Reshaping a minibinder for an archaeal kinase

The target is GTP-dependent dephospho-CoA kinase from Archaea.

Target sequence: MKDLKVTKELRPLLKKPFGKVFKGEGTEPAESIKENLKGEKVIVVGDVTLKNILAVGIKPSLAIIDLKTKREITQEPAFNEKTINAKNPSGMITEELWDKIHEGMEAPGSLIVVDGEEDLAVLPCILEADWDSIVLYGQPNEGIVMVRVTEEKKFDAGTIIKMIMDQDKWKPKTEEK

Starting binder sequence: QRRRLRRLRRFIDRIEDLFDEDDPDGFFDKRFRRILRKLLTRILDRLESADDDDTGVDRIKKRVTKLLDRLDSLR

Co-folded model of the target and the binder:
């Protein structure tokens, strides 16, 4: 697999939530999510979402945040037993990030610190997670999206990955020599 | 039940389309083959666990088995 580059034309595909949106202010969405959990493995993408779930006592098996947030943390998160670094330039899903997500799935209590942008990690998280895992990520101005990893969700994520891979085939070439 | 079966058929249709497309960029590398195999195996297990004697379920089972065989024939 090679590094994947997501163009401006394809980023709107990621704005549709992959799962149920839990709305509210402050910790309210995380509190509602906690009531819906029954011991599933939890994966979280994004620093605000991580902060909110930790505040209500949800302990993720894997969390993915950016490097800027890591530098601003004064205390080690209680769930974190292993820190993994990955480079992922803006607008990309790098092979490195994807491989480190797979590694983190195998090591509960992992924190991936991304040098770059981490929001696109939701796609590899859905594809790599064990069946019925819960992937949590923030939806700007709406709350927290909760994705239960099912056959349909893995296929939906894979379809988007396929579209990203195909984008070079759809870009106009110079029509004149 | 009926609605779920229709979604599953569309899902299988889309997977079959992936196999029929040209793959010059190596979409079916070892990572994606592993992910797809886990997905197809899960679907087949769910279908085999269904006690319903439904010809539509049997047809989908055969299609999924074919896809797994095709996936195993890749390097």
């Amino acid at each position: 697999m090679k590094d994947l580059k997501v163009t401006k034309e394809l980023r709107p595909l990621l704005k549709k939530p992959f799962g149920k949106v839990f709305k509210g202010e402050g910790t309210e969405p995380a509190e509602s999510i906690k009531e819906n959990l029954k011991g599933e493995k939890v994966i979280v993408v994004g620093d605000v979402t991580l902060k909110n779930i930790l505040a209500v006592g949800i302990k993720p098996s894997l969390a993915i945040i950016d490097l800027k947030t890591k530098r601003e943390i004064t205390q080690e998160p209680a769930f974190n037993e292993k820190t993994i670094n990955a480079k992922n330039p803006s607008g990309m899903i790098t092979e490195e990030l994807w491989d480190k997500i797979h590694e983190g799935m195998e090591a509960p209590g992992s924190l991936i610190v991304v040098d770059g942008e981490e929001d696109l990690a939701v796609l590899p998280c859905i594809l790599e997670a064990d069946w019925d895992s819960i992937v949590l990520y923030g939806q700007p101005n709406e709350g927290i999206v909760m994705v239960r990893v099912t056959e349909e969700k893995k296929f939906d994520a894979g379809t988007i990955i396929k579209m990203i891979m195909d984008q070079d085939k759809w870009k106009p070439k110079t029509e004149e020599k | 039940q009926r609605r779920r079966l229709r979604r599953l058929r569309r899902f299988i249709d889309r997977i079959e389309d992936l196999f029929d497309e040209d793959d010059p960029d190596g979409f079916f590398d070892k990572r994606f083959r592993r992910i797809l195999r886990k997905l197809l195996t899960r679907i087949l297990d769910r279908l085999e666990s269904a006690d319903d004697d439904d010809t539509g379920v049997d047809r989908i089972k055969k299609r999924v088995t074919k896809l797994l065989d095709r996936l195993d024939s890749l390097r």

Every structure and binding outcome described here is a computed prediction, not a measurement.

Q: In the first trial, would E21P+R42I+R46K hurt the binder's hold on the target?

A: Yes, it is predicted to hurt badly. In the starting design, loop residue Glu21 forms a salt bridge with target Lys162. On the binder's second helix, Arg42 lies against target Trp131 and pairs with target Asp132 and Glu151, and Arg46 also pairs with Glu151. The variant cannot be placed reliably on the target. Isoleucine cannot make salt bridges and proline restricts the backbone, so several causes are plausible. The starting design remains the parent sequence.

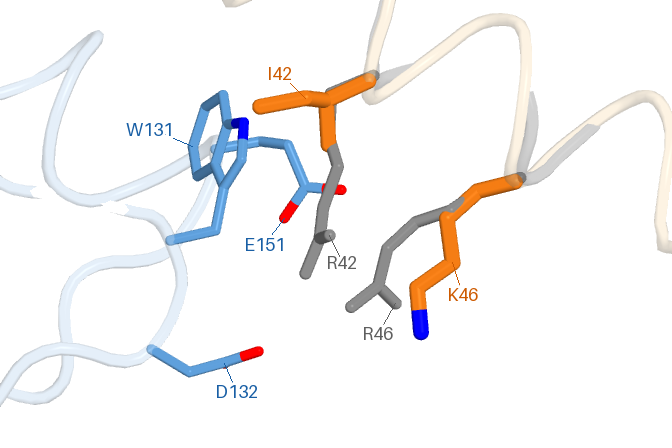
R42I and R46K near target Trp131, Asp132 and Glu151, with the variant laid onto the earlier pose, old side chains in gray, new ones in orange and target residues in blue. Each close-up shows one of several predicted models, with close polar atoms joined by dashes; the text goes by what most predictions agree on, which may be fewer bonds.

Q: Is L18E+L39I better, worse or the same as the parent sequence?

A: Better, by prediction. On the binder's first helix, Leu18 rests against target Lys162; Glu18 answers that positive charge with a salt bridge and also touches target Phe155. On the second helix, Ile39 keeps the leucine's contacts with target Trp131 and Glu151 and adds Lys154 and Phe155. The binder shifts, and its Arg14 pairs with target Asp156. Charge matching and fuller packing may both contribute, and both swaps enter the parent sequence.

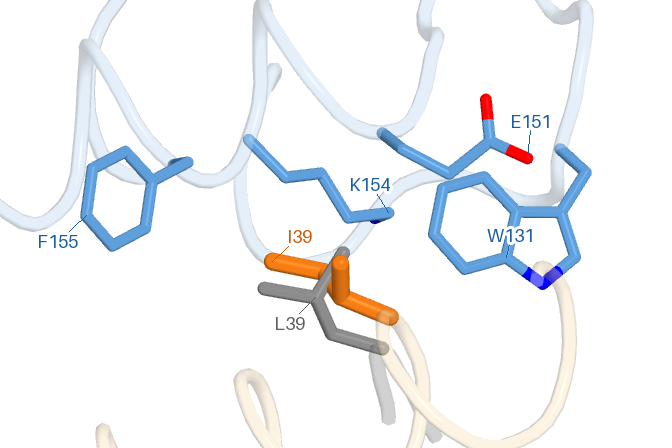
L39I beside target Trp131, Glu151, Lys154 and Phe155.

Q: Is binding gained or reduced with F28M+R31E+R42F?

A: Sharply reduced, the prediction says. In the parent sequence, loop residue Phe28 leans on target Met165, while Arg31 on the second helix touches target Met1 and Trp98 and pairs with Asp99. The variant finds no dependable binding position. Glutamate at 31 could repel that aspartate, and phenylalanine at 42 has no charge to offer target Asp132 and Glu151. None of these swaps is kept.

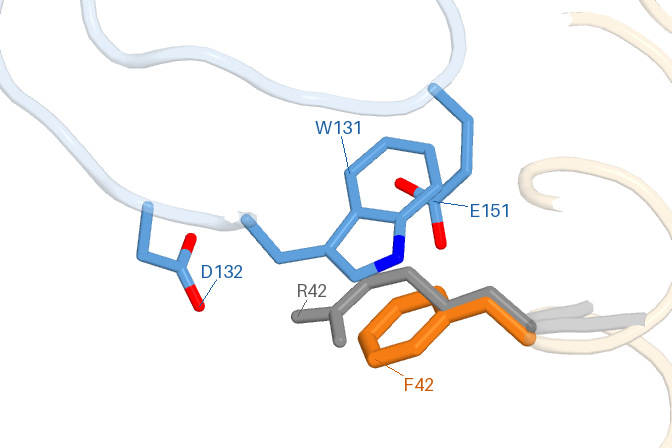
R42F near target Trp131, Asp132 and Glu151, with the variant laid onto the earlier pose.

Q: What does E18N+D29V+K38V do to affinity?

A: It leaves predicted affinity about where it is. Binder Asn18 still touches target Phe155 but loses the salt bridge to Lys162, which pairs with binder Asp20 and Asp23 instead. In the loop, Val29 contacts target Met165 just as the aspartate does. On the second helix, Val38 settles against target Trp131, which Lys38 only grazes. The neighboring acids may be covering for the lost charge. The parent sequence stands.

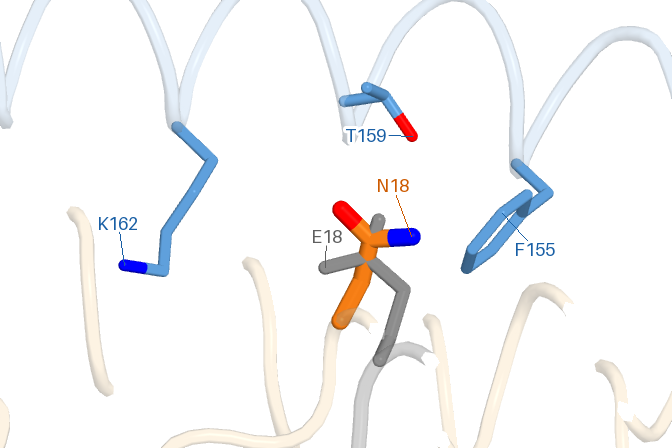
E18N with target Phe155, Thr159 and Lys162.

Q: Would F11W+R34I weaken binding?

A: Yes, it is expected to. Phe11, on the binder's first helix, fits against target Glu151, Glu152 and Phe155, and the larger tryptophan loses Glu151. On the second helix, Ile34 gives up the arginine's salt bridge to target Glu128 and makes no lasting contact. Binder Arg14 also parts from target Asp156, and binder Glu18 and Leu36 from target Phe155. The bulkier ring may disturb its neighbors, though the lost charge could matter too. Both swaps are dropped.

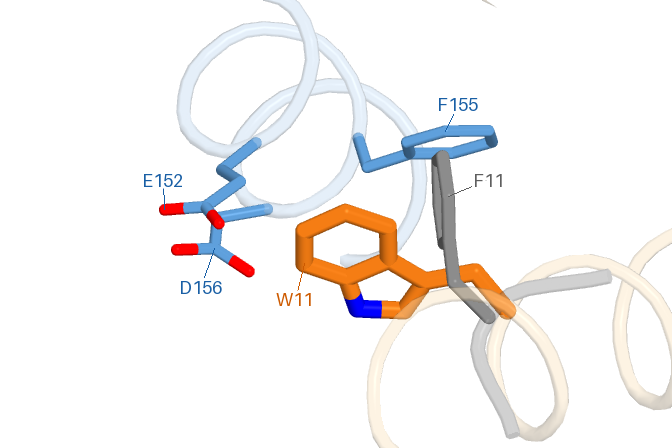
F11W near target Glu152, Phe155 and Asp156, with the old binder laid onto the new pose.

Q: How does R31F+K38Q compare with the parent sequence: better, worse or the same?

A: It is predicted to bind better. Binder Phe31 gives up the arginine's salt bridge to target Asp99, but keeps Met1 and Trp98 and reaches Leu127, Ile161 and Met165. This patch is hydrophobic, so an aromatic ring probably suits it better than a charged group. Binder Gln38 only brushes target Trp131 and Lys154. Meanwhile, target Lys162 trades binder Glu18 for Asp29 and the backbone of Gly26. Position 31 is the likelier source of the gain, although it is not tested alone. Both swaps are carried forward.

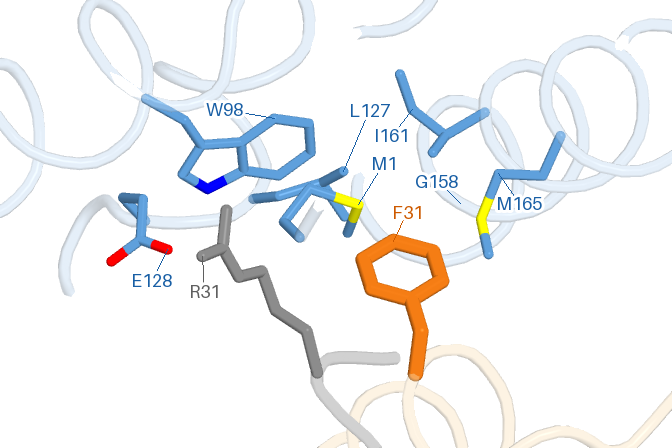
R31F among target Met1, Trp98, Leu127, Ile161 and Met165.

Q: Does R42W+R46K gain binding or reduce it?

A: It reduces predicted binding. Binder Trp42 still lies against target Trp131, but the salt bridges to Asp132 and Glu151 are gone. Binder Lys46, though positive, does not maintain the arginine's pairing with target Glu151, perhaps because it is shorter. Binder Arg7 picks up that glutamate, apparently without making good the loss. The parent sequence keeps both arginines.

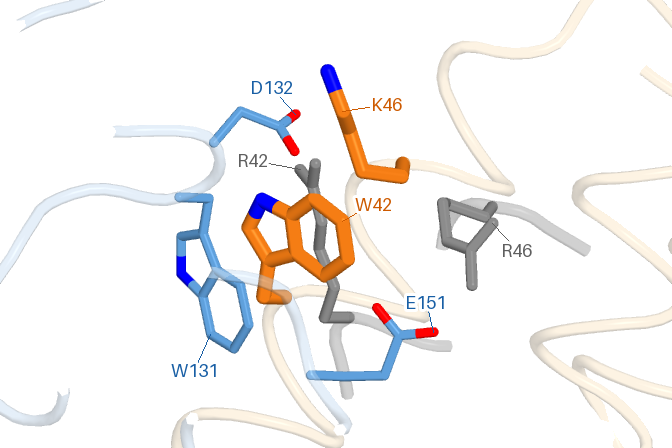
R42W and R46K with target Trp131, Asp132 and Glu151.

Q: What happens to affinity with D25E+D29E?

A: Very little, as modelled. Each swap lengthens an acidic side chain in the binder's loop by one carbon. Glu25 forms a salt bridge with target Lys169, which the aspartate scarcely reaches. Glu29 loses its hold on target Lys162, and binder Glu21 takes over that pairing. The loop seems to exchange one set of contacts for an equivalent set, and the parent sequence is unchanged.

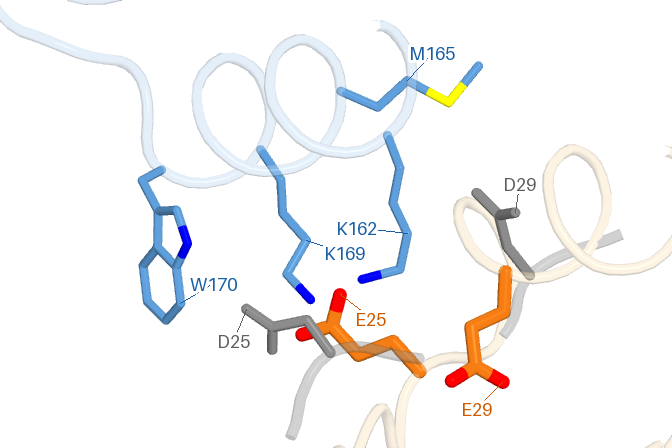
D25E and D29E near target Lys162, Met165 and Lys169.

Q: Would F31M+Q38Y+I39F hurt how the binder sticks?

A: Yes, and the predicted damage is large. All three positions lie on the binder's second helix, where Phe31 covers the hydrophobic patch around target Trp98, Gln38 skims target Trp131, and Ile39 fits against target Glu151, Lys154 and Phe155. No trustworthy arrangement of the complex emerges. Methionine may cover the patch less well, or the adjacent new rings may crowd the interface. The swaps are discarded.

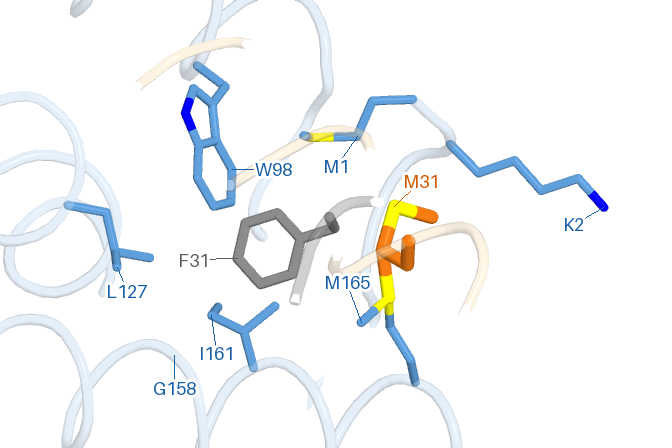
F31M with target Met1, Trp98, Leu127, Ile161 and Met165.

Q: Is Q1S+F28P+D29N better than the parent sequence, worse, or the same?

A: Better, according to the prediction. Neither the binder's first residue nor loop position 28 holds a steady contact with the target, before or after. Binder Asn29 loses the salt bridge to target Lys162 and only skirts it, Met165 and Asp166. Elsewhere, binder Glu18 regains target Lys162, binder Arg7 replaces Arg14 in pairing with target Glu152, and binder Phe32 meets target Thr159. The swapped residues' own contacts do not explain the gain; proline may stiffen the loop in a way that seats the helices better. All three swaps join the parent sequence.

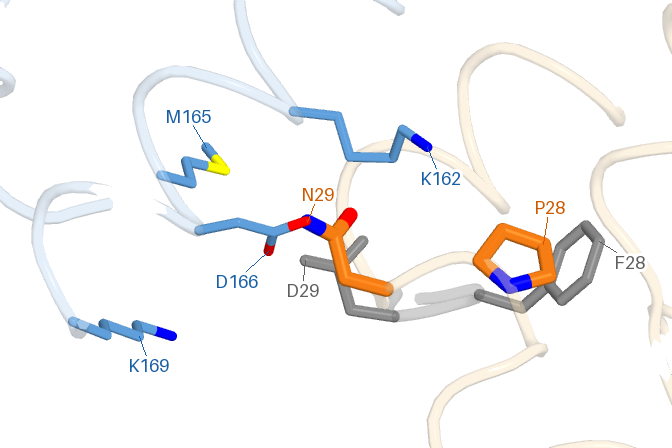
F28P and D29N near target Lys162, Met165, Asp166 and Lys169.

Q: With F11H+I39T+R42F, is binding gained or reduced?

A: Reduced, in the computed complex. Binder His11 hydrogen-bonds to target Glu152 and keeps Phe155, but loses Glu151. Binder Thr39 touches target Trp131 and Phe155 while letting go of Glu151 and Lys154. Binder Phe42 retains only target Trp131. All three positions thus abandon target Glu151, which may explain the decline even though binder Arg4 now pairs with it. The binder also shifts, taking its Arg14 and Glu18 off target Phe155. Nothing is carried forward.

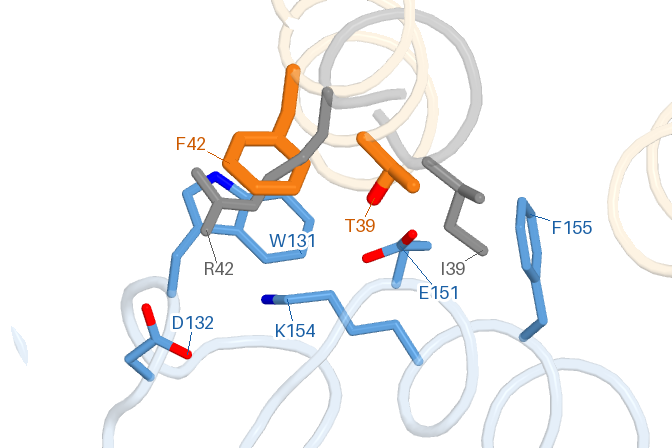
I39T and R42F with target Trp131, Asp132, Glu151, Lys154 and Phe155.

Q: What does F11L+D25R do to affinity for the target?

A: It leaves the expected affinity essentially alone. Binder Leu11 touches target Glu151, Glu152 and Phe155, just as phenylalanine does, which suggests that this position needs a well-sized hydrophobic group and can do without a ring. In the loop, Asp25 has no steady partner, and Arg25 merely grazes target Lys162. The parent sequence stays.

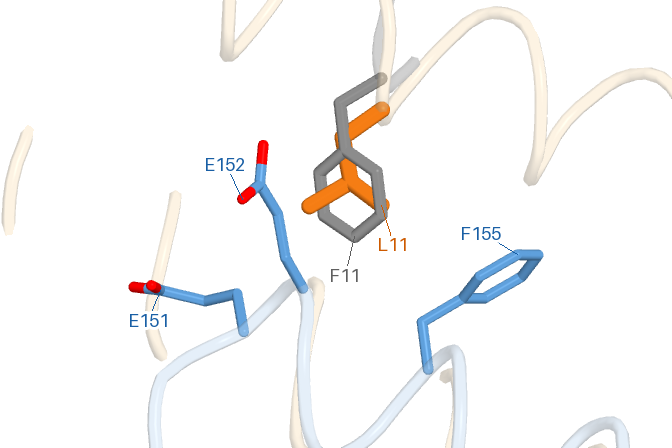
F11L against target Glu151, Glu152 and Phe155.

Q: Would E18Q+F31E+I35F harm binding?

A: Yes, it is predicted to. Binder Gln18 keeps target Phe155 but loses the salt bridge to Lys162. Binder Glu31 touches only target Met1, giving up Trp98, Gly158, Ile161 and Met165. One helical turn along, Phe35 keeps the isoleucine's contact with target Leu127 and adds Trp98. Since an earlier variant tolerates a neutral residue at 18, the likeliest cause is a charge replacing the ring on the hydrophobic patch. These swaps are left behind.

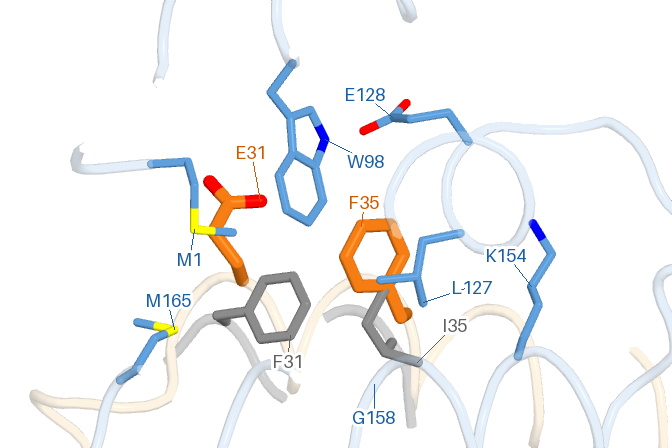
F31E and I35F near target Met1, Trp98, Leu127, Gly158 and Met165.

Q: Is the F19I+D25R variant better, worse or the same?

A: About the same in predicted binding. Both positions lie in the binder's loop, and neither makes a lasting contact with the target in either form. That is probably why even a reversal of charge at 25 goes unnoticed. The parent sequence is retained.

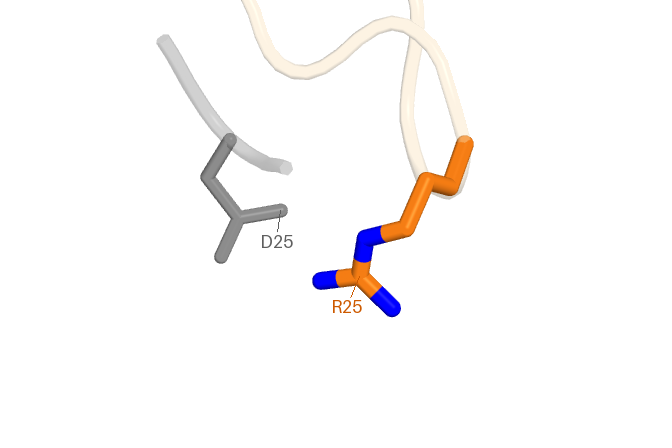
D25R, with the old binder laid onto the new pose and no target residue close enough to draw.

Q: Is binding gained or lost with L8Y+R14K?

A: Lost, and by a wide predicted margin. On the binder's first helix, Leu8 has no steady target contact, whereas Tyr8 hydrogen-bonds to target Glu151. Binder Lys14 still lies against target Phe155 but lacks the arginine's salt bridge to Asp156. Lysine may not reach as well, or tyrosine may intrude on a glutamate that binder Arg42 and Arg46 already use, but the contacts do not fully explain so large a drop. Neither swap is adopted.

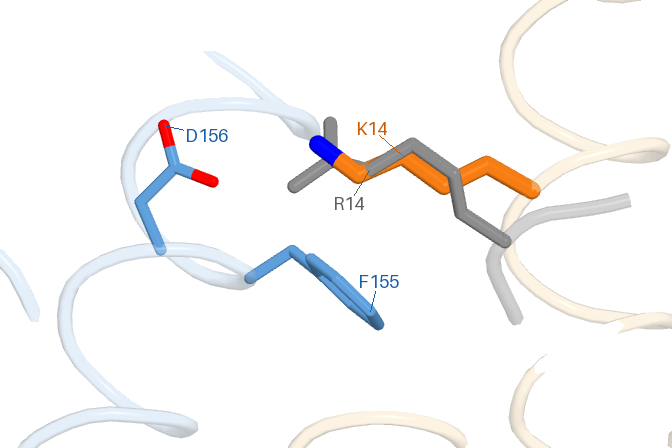
R14K beside target Phe155 and Asp156.

Q: And what does F31Q+I35Y do to affinity?

A: It greatly reduces predicted affinity. Binder Gln31 keeps target Trp98 but leaves Met1, Gly158, Ile161 and Met165, turning toward Glu95 and hydrogen-bonding to Asp99. Binder Tyr35 keeps target Leu127, adds Gly158 and hydrogen-bonds to the backbone of Lys154. The binder shifts, and its Phe32 moves onto target Ile161 and Met165, while its Arg7 and Phe11 lose target Glu152. The new hydrogen bonds seem poor compensation for removing the ring at 31 and loosening the first helix. The parent sequence is kept.

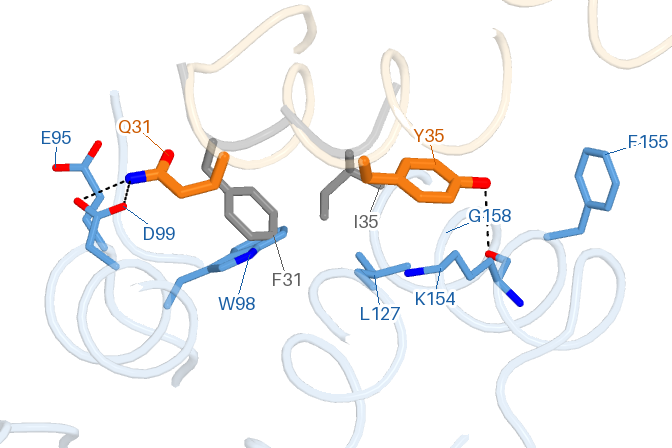
F31Q and I35Y near target Glu95, Trp98, Asp99, Leu127, Lys154 and Gly158, with the old binder laid onto the new pose.

The best design overall carries Q1S+L18E+F28P+D29N+R31F+K38Q+L39I. It is predicted to bind far better than the starting design, with a confidently modelled interface.

Final binder sequence: SRRRLRRLRRFIDRIEDEFDEDDPDGFPNKFFRRILRQILTRILDRLESADDDDTGVDRIKKRVTKLLDRLDSLR

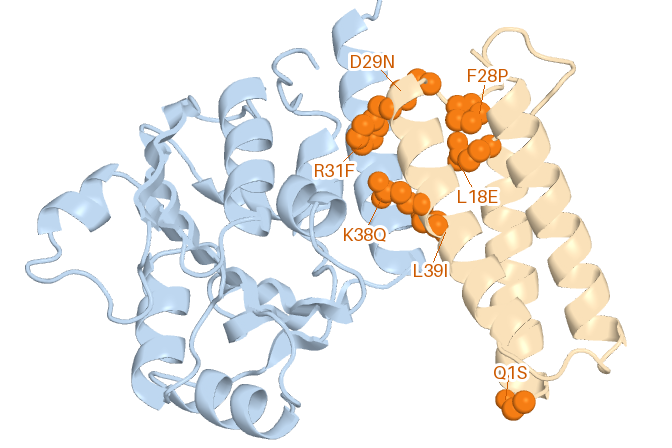
The whole final complex, with the target in pale blue, the binder in pale orange and the side chains that differ from the start as orange spheres.

Q: What does this target want from a binder?

A: The predictions favor a hydrophobic center edged with matching charges. Binder Phe11, Ile15, Phe32, Leu36 and Ile39 gather around target Phe155, with leucine apparently acceptable at 11. Binder Phe31 covers the patch formed by target Met1, Trp98, Ile161 and Met165, and binder Ile35 meets target Leu127 beside it.

At the edges, the predictions favor binder arginines: Arg42 against target Trp131, Asp132 and Glu151, Arg46 with Glu151, Arg7 with Glu152 and Arg14 with Asp156. Target Lys162 suits an acidic partner, here binder Glu18, though loop residues can stand in. Binder positions 19 and 25 appear tolerant.

The predictions argue against polar or charged residues at binder position 31, uncharged ones at 42, lysine in place of Arg14 or Arg46, and bulkier rings at 11, 35 or 39. Each of these is tried only alongside other swaps, so the warnings are inferences, best supported at 31 and 42, where every replacement of Phe31 or Arg42 comes with weaker predicted binding.